A phenylalanine at the very end of the chain marks this site on the target, a bacterial GIY-YIG domain-containing protein. The binder is a 118-residue nanobody. All structures and binding effects described here come from computation, and none from measurement.

Target sequence: MTQRNDPQSWYVYILQCSDRSLYTGIAKDLEKRVAQHNSGTGAKYTRGRTPVELVFVEGMRCHGDALRRECQIKRMSLAQKRKIIEAATF

Starting nanobody: EVQLVESGGGLVQPGGSLTLSCAASGSTSSIRNMAWYRQAPGKKRELVAGIYGRSLIVYMDSVKGRFTISRDNAKNSVYLQMNSLRAEDTAVYYCAALVILGGITYYWGQGTLVTVSS

Backbone model:
């Protein structure tokens, strides 16, 4: 696949797992990635912690921005992650 | 508490169109996103389209260009315009809302059946 940048299609996301823990990841195809997590082919962390629910989504301009934002979120405490989830306005 | 009421499902021929509606009531200021999911017989529930925060919209790949999600904040409602419907779109469609009110909770509507018959 040659890269066709769809800047609107890179996402940083947080899942709430079945044990209520939070998992952070990035994806171009969010639906497909969430389905992979729920089928046990996503990430080691989420295996055995399904079903997962999508609790936060943030769009990124490019892959590099998504990676940087993912890193920022992974360094957050549980309380800090909860705050960003709560702060999103609809 | 948040209540979600879906409408607009029905029987349609391939290539046809339907508009689904979901009205939210109750503690609506606590809603952080709203989305449409669907579940076909024998399959897991899958995300179709969602509005996250103020303006971020996400679609599953198979519906891009055919489905449009929109919102009317004055009515606390979201809509799913479904065009160029295919047999594979047959499913029960559920409206879901993420609500932050002390904890993180998903609320779900009752579901509305969309049947695309060939």
């Amino acid at each position: 696949m040659t890269q066709r940048n769809d800047p609107q299609s890179w996402y940083v996301y947080i899942l709430q797992c079945s044990d209520r823990s939070l998992y952070t990841g990035i994806a171009k195809d969010l639906e497909k990635r969430v389905a992979q997590h729920n089928s046990g082919t996503g990430a080691k962390y989420t295996r055995g912690r399904t079903p997962v629910e999508l609790v936060f989504v943030e769009g990124m301009r490019c892959h590099g921005d998504a990676l940087r934002r993912e890193c920022q979120i992974k360094r957050m405490s549980l309380a800090q992650k909860r705050k960003i989830i709560e702060a999103a306005t609809f | 508490e948040v209540q979600l009421v879906e409408s607009g499902g029905g029987l349609v021929q391939p290539g046809g169109s339907l508009t689904l509606s979901c009205a939210a009531s109750g503690s609506t200021s606590s809603i952080r996103n709203m989305a449409w999911y669907r579940q076909a017989p024998g399959k897991k529930r899958e995300l179709v389209a969602g509005i996250y925060g103020r303006s971020l919209i996400v679609y599953m790949d198979s519906v891009k260009g055919r489905f449009t999600i929109s919102r009317d904040n004055a009515k606390n409602s979201v809509y799913l315009q479904m065009n160029s419907l295919r047999a594979e779109d047959t499913a029960v469609y559920y409206c879901a809302a993420l609500v932050i009110l002390g904890g993180i909770t998903y609320y779900w509507g009752q579901g509305t059946l969309v049947t695309v018959s060939s």

Residues are numbered sequentially along each chain, without an antibody numbering scheme. Every substitution is made in the binder and judged against the parent sequence, the best design so far.

## Step 1: Position 56

How does Leu56Ile alter the way the binder recognises the target?

Predicted recognition improves, and this variant becomes the parent sequence. The starting nanobody has no reliable placement, whereas Ile56 in CDR2 rests against target Tyr11 and Val57. Branching nearer the backbone may suit this hydrophobic patch.

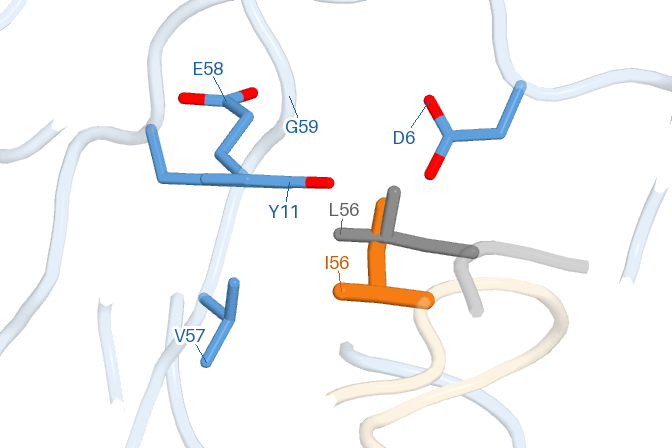
Leu56Ile, with the old side chain gray, the new one orange, and target Asp6, Tyr11, Val57, Glu58 and Gly59 blue. These views use one predicted model apiece and draw its polar contacts as dashes; the text goes by what most predictions agree on, which may be fewer bonds.

## Step 2: Position 99

Does Val99Ala reduce binding to the target?

No, predicted binding holds. Neither side chain at this CDR3 position keeps contact with the target, which probably explains the tolerance, although binder Arg71 loses its hydrogen bond to the backbone of target Phe90. The parent sequence keeps Val99.

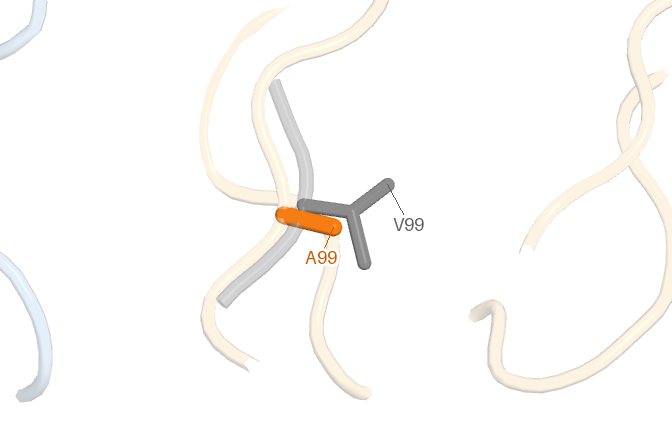
Val99Ala, with no target residue near enough to draw.

## Step 3: Position 32

Is binding tighter, looser or the same with Arg32Ser?

Far looser, by prediction. Arg32 in CDR1 lies against target Glu86 and Ala88 and hydrogen-bonds to their backbones. Serine is probably too short to do likewise, and no convincing complex forms.

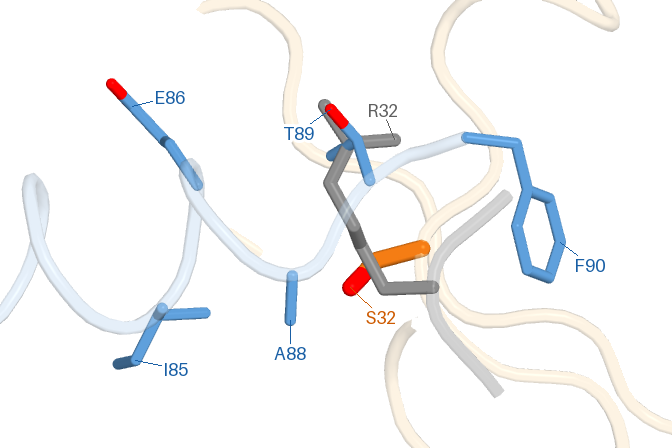
Arg32Ser beside target Ile85, Glu86, Ala88, Thr89 and Phe90.

## Step 4: Positions 31 and 32

Should Ile31Asp + Arg32Phe go into the affinity-maturation round?

No; the pair is predicted to undermine binding severely, leaving the binder's placement uncertain. Aspartate puts a charge where Ile31 meets target Phe90, and phenylalanine lacks arginine's side-chain hydrogen-bond donors. Either could be responsible.

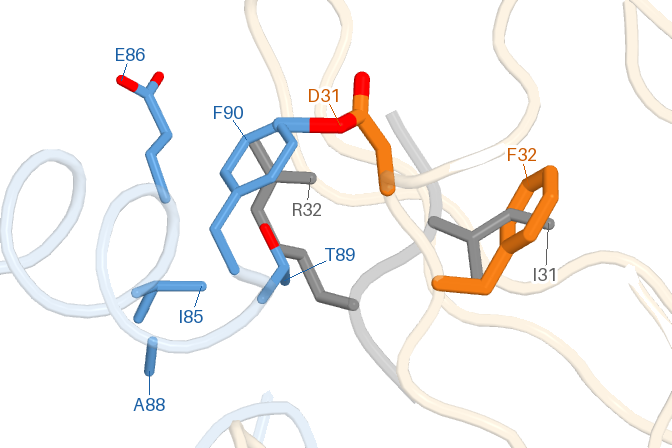
Ile31Asp + Arg32Phe near target Glu86, Ala88 and Phe90.

## Step 5: Position 53

How does Gly53Trp affect recognition?

Predicted recognition worsens, with no settled binding mode. Gly53 in CDR2 only grazes target Thr89 and Phe90. A bulky indole may crowd that spot, or the loop may need glycine's flexibility.

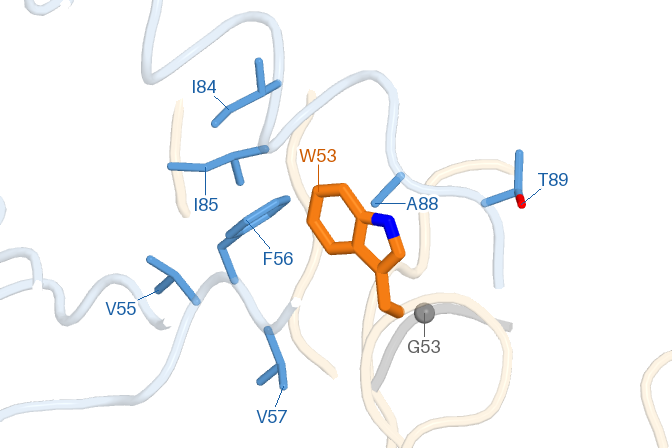
Gly53Trp laid onto the parent's pose, near target Val55, Phe56, Val57, Ile85 and Thr89.

## Step 6: Position 33

Does Asn33Asp reduce binding?

Yes, predicted binding falls and the pose becomes unreliable. Asn33 in CDR1 lightly touches target Leu54, Val55 and Phe90. Aspartate has almost the same shape, so its charge among these nonpolar neighbours is the likely cost.

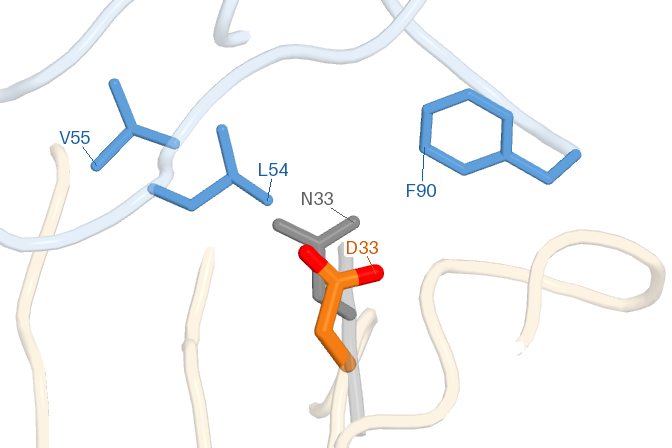
Asn33Asp beside target Leu54, Val55 and Phe90.

## Step 7: Positions 31 and 57

What is the verdict on Ile31Leu + Ile57Val: tighter, looser or the same?

Much looser in the model, with no dependable pose. Binder Ile31 leans on target Phe90, while binder Ile57 brushes target Gln3. These contacts do not explain so large a loss from two conservative substitutions.

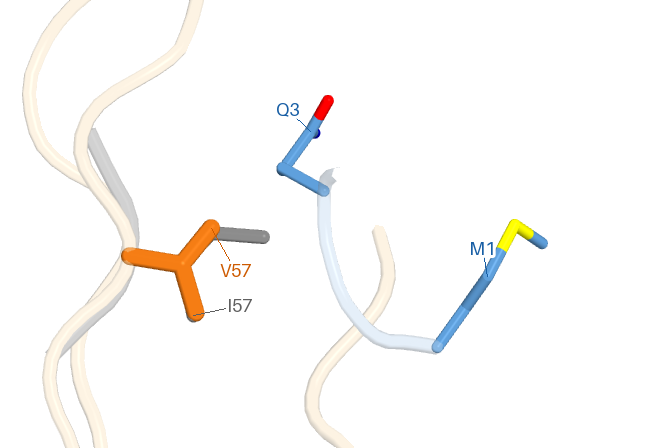
Ile57Val laid onto the parent's pose, near target Met1 and Gln3.

## Step 8: Positions 33 and 106

Does Asn33Tyr + Tyr106Lys belong in an affinity-maturation round?

No; predicted binding drops sharply, and no clear complex emerges. Tyr106 in CDR3 lies against target Glu53 and hydrogen-bonds to the backbone of target Leu54. Lysine removes its ring and hydroxyl, while tyrosine may overfill binder position 33. The two effects cannot be separated.

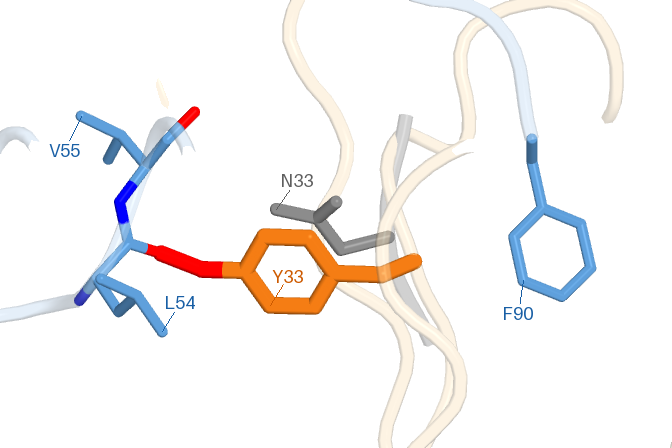
Asn33Tyr beside target Leu54, Val55 and Phe90.

## Step 9: Positions 33 and 100

How does Asn33Asp + Ile100Lys change recognition?

Predicted recognition worsens greatly, and the binder lacks a definite position. The loss exceeds that of Asn33Asp alone, suggesting that lysine adds a cost here, perhaps by disturbing the packing of CDR3's Ile100 against target Ile85 and Glu86.

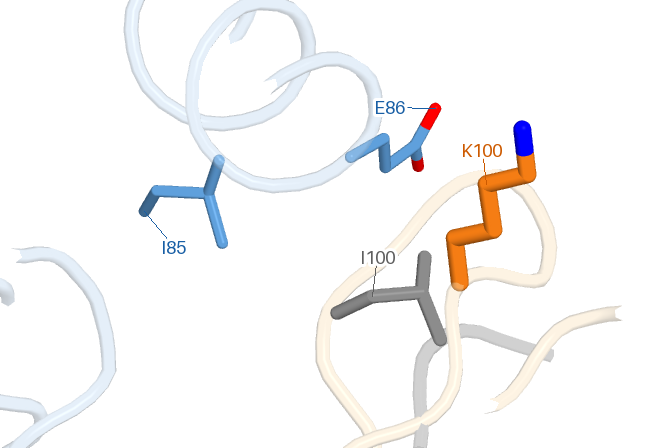
Ile100Lys beside target Ile85 and Glu86.

## Step 10: Position 52

Does Tyr52Trp weaken binding?

Yes, computed binding is weaker and the pose doubtful. Tyr52 in CDR2 sits on target strand residues Leu54 and Val57. Tryptophan remains aromatic, but its double ring may be too broad for the space.

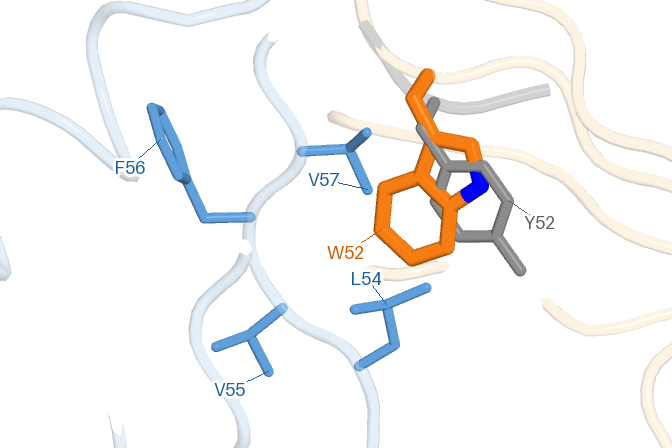
Tyr52Trp beside target Leu54, Val55, Phe56 and Val57.

## Step 11: Position 52

Does Tyr52Thr leave binding tighter, looser or the same?

Far looser, as modelled, with no trustworthy placement. Small, polar threonine probably cannot span target Leu54 and Val57 as the tyrosine ring does.

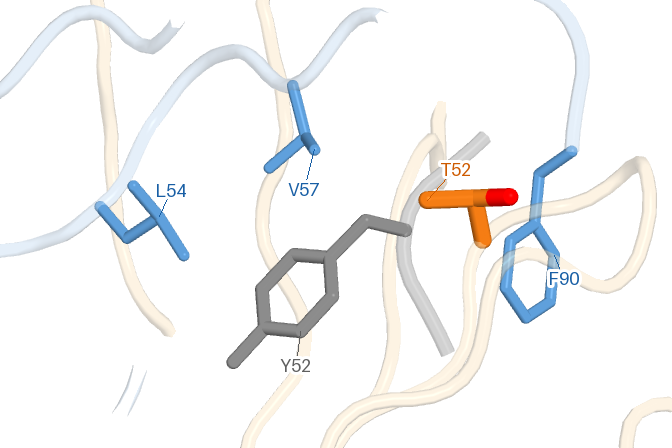
Tyr52Thr laid onto the parent's pose, near target Leu54, Val57 and Phe90.

## Step 12: Positions 100 and 104

Should Ile100Arg + Ile104Leu enter affinity maturation?

Optional; predicted binding is about the same, and the parent sequence stays. In CDR3, Arg100 keeps contact with target Glu86 but loses Ile85. Leu104 shifts its packing from target Gln16 and Val55 to Ile85 and Glu86, while its backbone still hydrogen-bonds to target Gln16 and Arg20, which may steady the loop. Binder Glu46 also comes near the like-charged target Glu31.

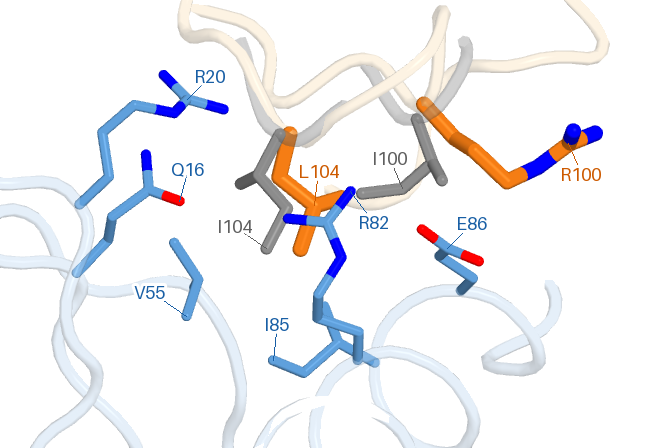
Ile100Arg + Ile104Leu among target Gln16, Arg20, Val55, Arg82, Ile85 and Glu86.

## Step 13: Positions 34 and 57

What does Met34Val + Ile57Leu do to recognition?

Predicted recognition becomes much worse, with no well-defined complex. Met34 in CDR1 reaches target Phe90, which the shorter valine may miss. Binder Ile57 only skims target Gln3, but its replacement could also contribute.

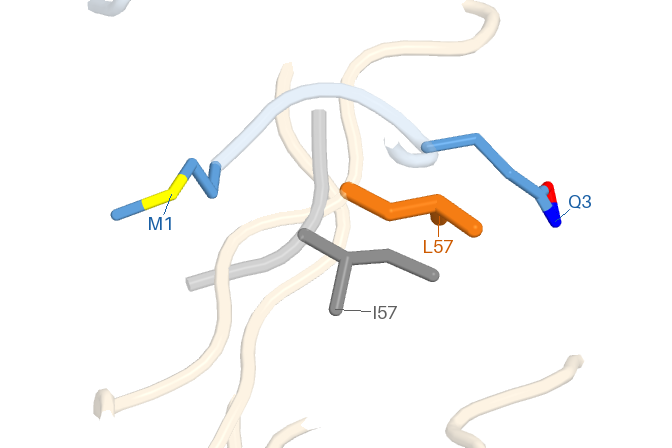
Ile57Leu near target Met1 and Gln3.

## Step 14: Positions 100 and 104

Does Ile100Met + Ile104Ser reduce binding?

No, modelled binding holds, though the pair is not carried forward. Met100 preserves the packing against target Ile85 and Glu86. Ser104 gives up isoleucine's packing but hydrogen-bonds to target Gln16 and, through its backbone, to target Arg20, which may be enough. Binder Arg32 loses its bond to the backbone of target Ala88.

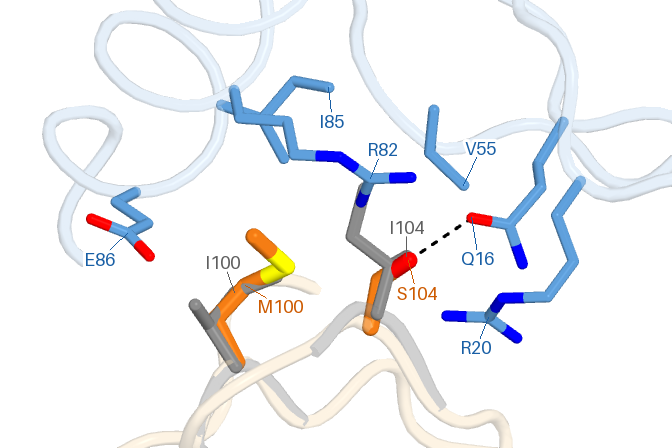
Ile100Met + Ile104Ser among target Gln16, Arg20, Val55, Arg82, Ile85 and Glu86.

## Step 15: Positions 52 and 98

Is binding with Tyr52Pro + Leu98Thr tighter, looser or the same?

Far looser by prediction, and the pose is unresolved. Proline removes the ring covering target Leu54 and Val57 and may distort CDR2. Threonine shortens the CDR3 side chain that meets target Val55. Both plausibly cost hydrophobic contact.

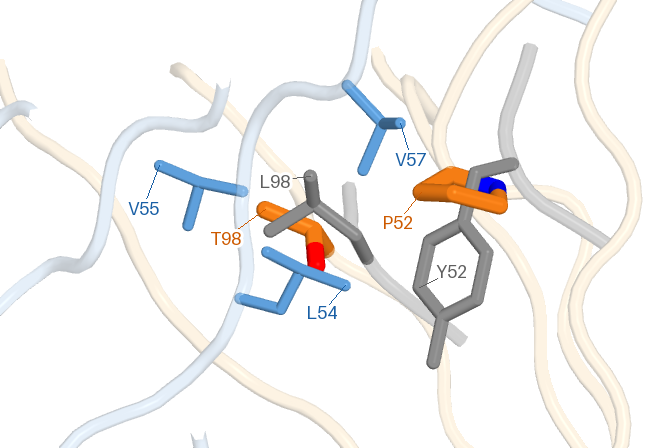
Tyr52Pro + Leu98Thr beside target Leu54, Val55 and Val57.

## Step 16: Position 33

Should Asn33Val go into affinity maturation?

Yes; it is predicted to boost binding greatly and joins the parent sequence. Valine still only grazes target Val55 and Phe90, and no longer touches Leu54. Hydrogen bonds from binder Arg32 to the target Ala88 backbone and from binder Tyr37 to target Glu53 disappear. Contacts alone therefore do not explain the gain, which may come from removing a polar amide from nonpolar surroundings.

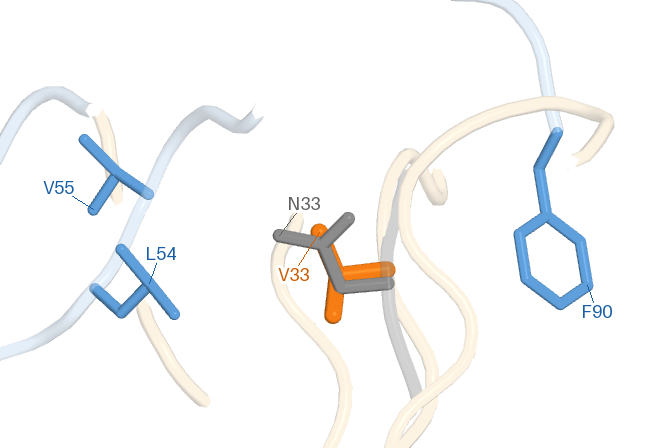
Asn33Val beside target Leu54, Val55 and Phe90.

## Step 17: Positions 52 and 59

How does Tyr52Phe + Tyr59Thr alter recognition?

Predicted recognition improves, and both substitutions enter the parent sequence. Phe52 keeps target Leu54 and Val57 and adds Val55, perhaps settling more easily without the hydroxyl. Thr59, also in CDR2, brushes target Glu31, whereas tyrosine has no steady contact. Binder Ile56, Val58 and Met60 gain packing against target Glu58, Glu31 and Val34, respectively. Neither substitution can be credited alone.

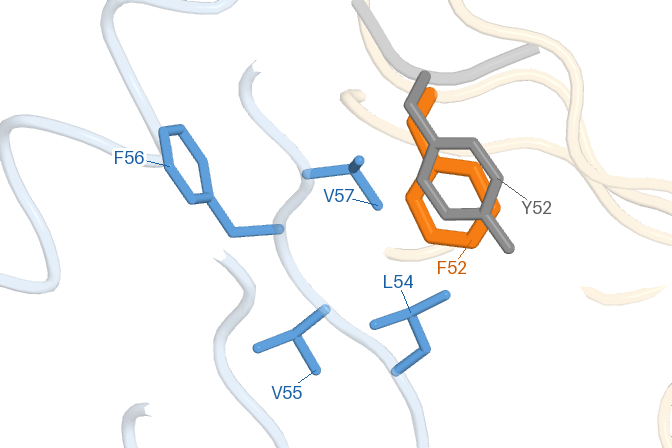
Tyr52Phe beside target Leu54, Val55, Phe56 and Val57.

## Step 18: Position 52

Does Phe52Leu reduce binding?

Yes, predicted binding falls steeply, and no reliable pose remains. Leucine is hydrophobic too, so covering target Leu54, Val55 and Val57 seems to require the reach and flat face of a ring.

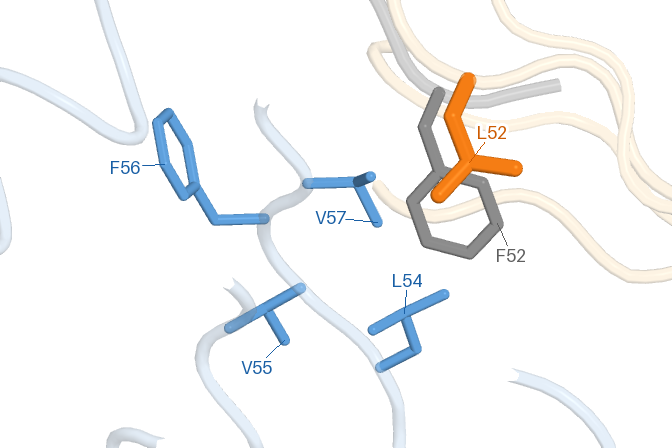
Phe52Leu beside target Leu54, Val55, Phe56 and Val57.

## Step 19: Position 32

What is the verdict on Arg32Asn: tighter, looser or the same?

Much looser, as computed. Asparagine still touches target Thr89 but trades arginine's packing and hydrogen bond at target Glu86 for bonds to the backbones of Ile85 and Ala88. Binder Arg54 loses a hydrogen bond to target Thr89, and binder Met60 leaves target Ala35. Arginine's reach appears to matter beyond hydrogen bonding alone.

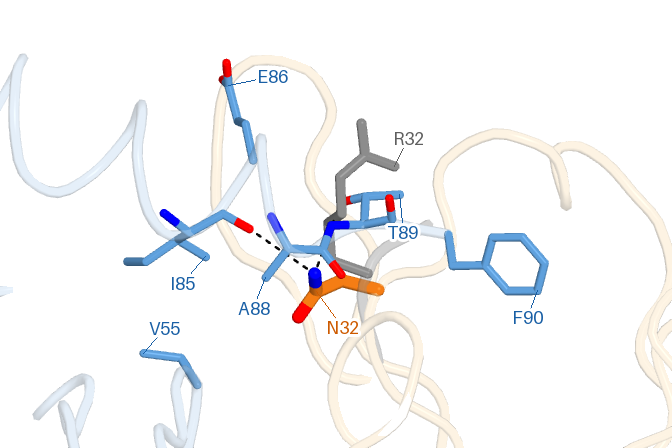
Arg32Asn near target Ile85, Glu86, Ala88 and Thr89.

## What the predictions favor

The best design carries Asn33Val + Tyr52Phe + Leu56Ile + Tyr59Thr. It has a confidently modelled interface and is predicted to bind far better than the start.

Its sequence: EVQLVESGGGLVQPGGSLTLSCAASGSTSSIRVMAWYRQAPGKKRELVAGIFGRSIIVTMDSVKGRFTISRDNAKNSVYLQMNSLRAEDTAVYYCAALVILGGITYYWGQGTLVTVSS

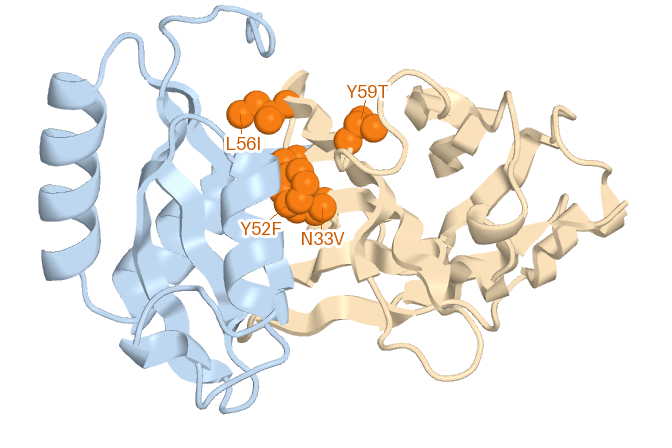
The final complex, target pale blue and binder pale orange, with side chains that differ from the start as orange spheres.

The predictions favor nonpolar cover for target Leu54, Val55 and Val57: a single aromatic ring at binder position 52, valine at 33 and isoleucine at 56, with Leu98 alongside. Binder Ile31, Met34, Ile51 and Arg71 surround target Phe90, while the long Arg32 reaches the backbone of target Glu86. Binder Tyr106 meets target Glu53 and Leu54, and framework Arg45 and Lys64 form salt bridges with target Glu53 and Glu31, though none of the three is tested alone. Binder positions 100 and 104 accept some paired changes that preserve hydrogen bonds to target Gln16 and Arg20.

In the binder, the predictions argue against shortening Arg32, placing an acid at 33 or tryptophan at 53, and enlarging or removing the ring at 52. Even conservative changes at 31, 34 and 57 warrant caution, although that evidence comes only from pairs.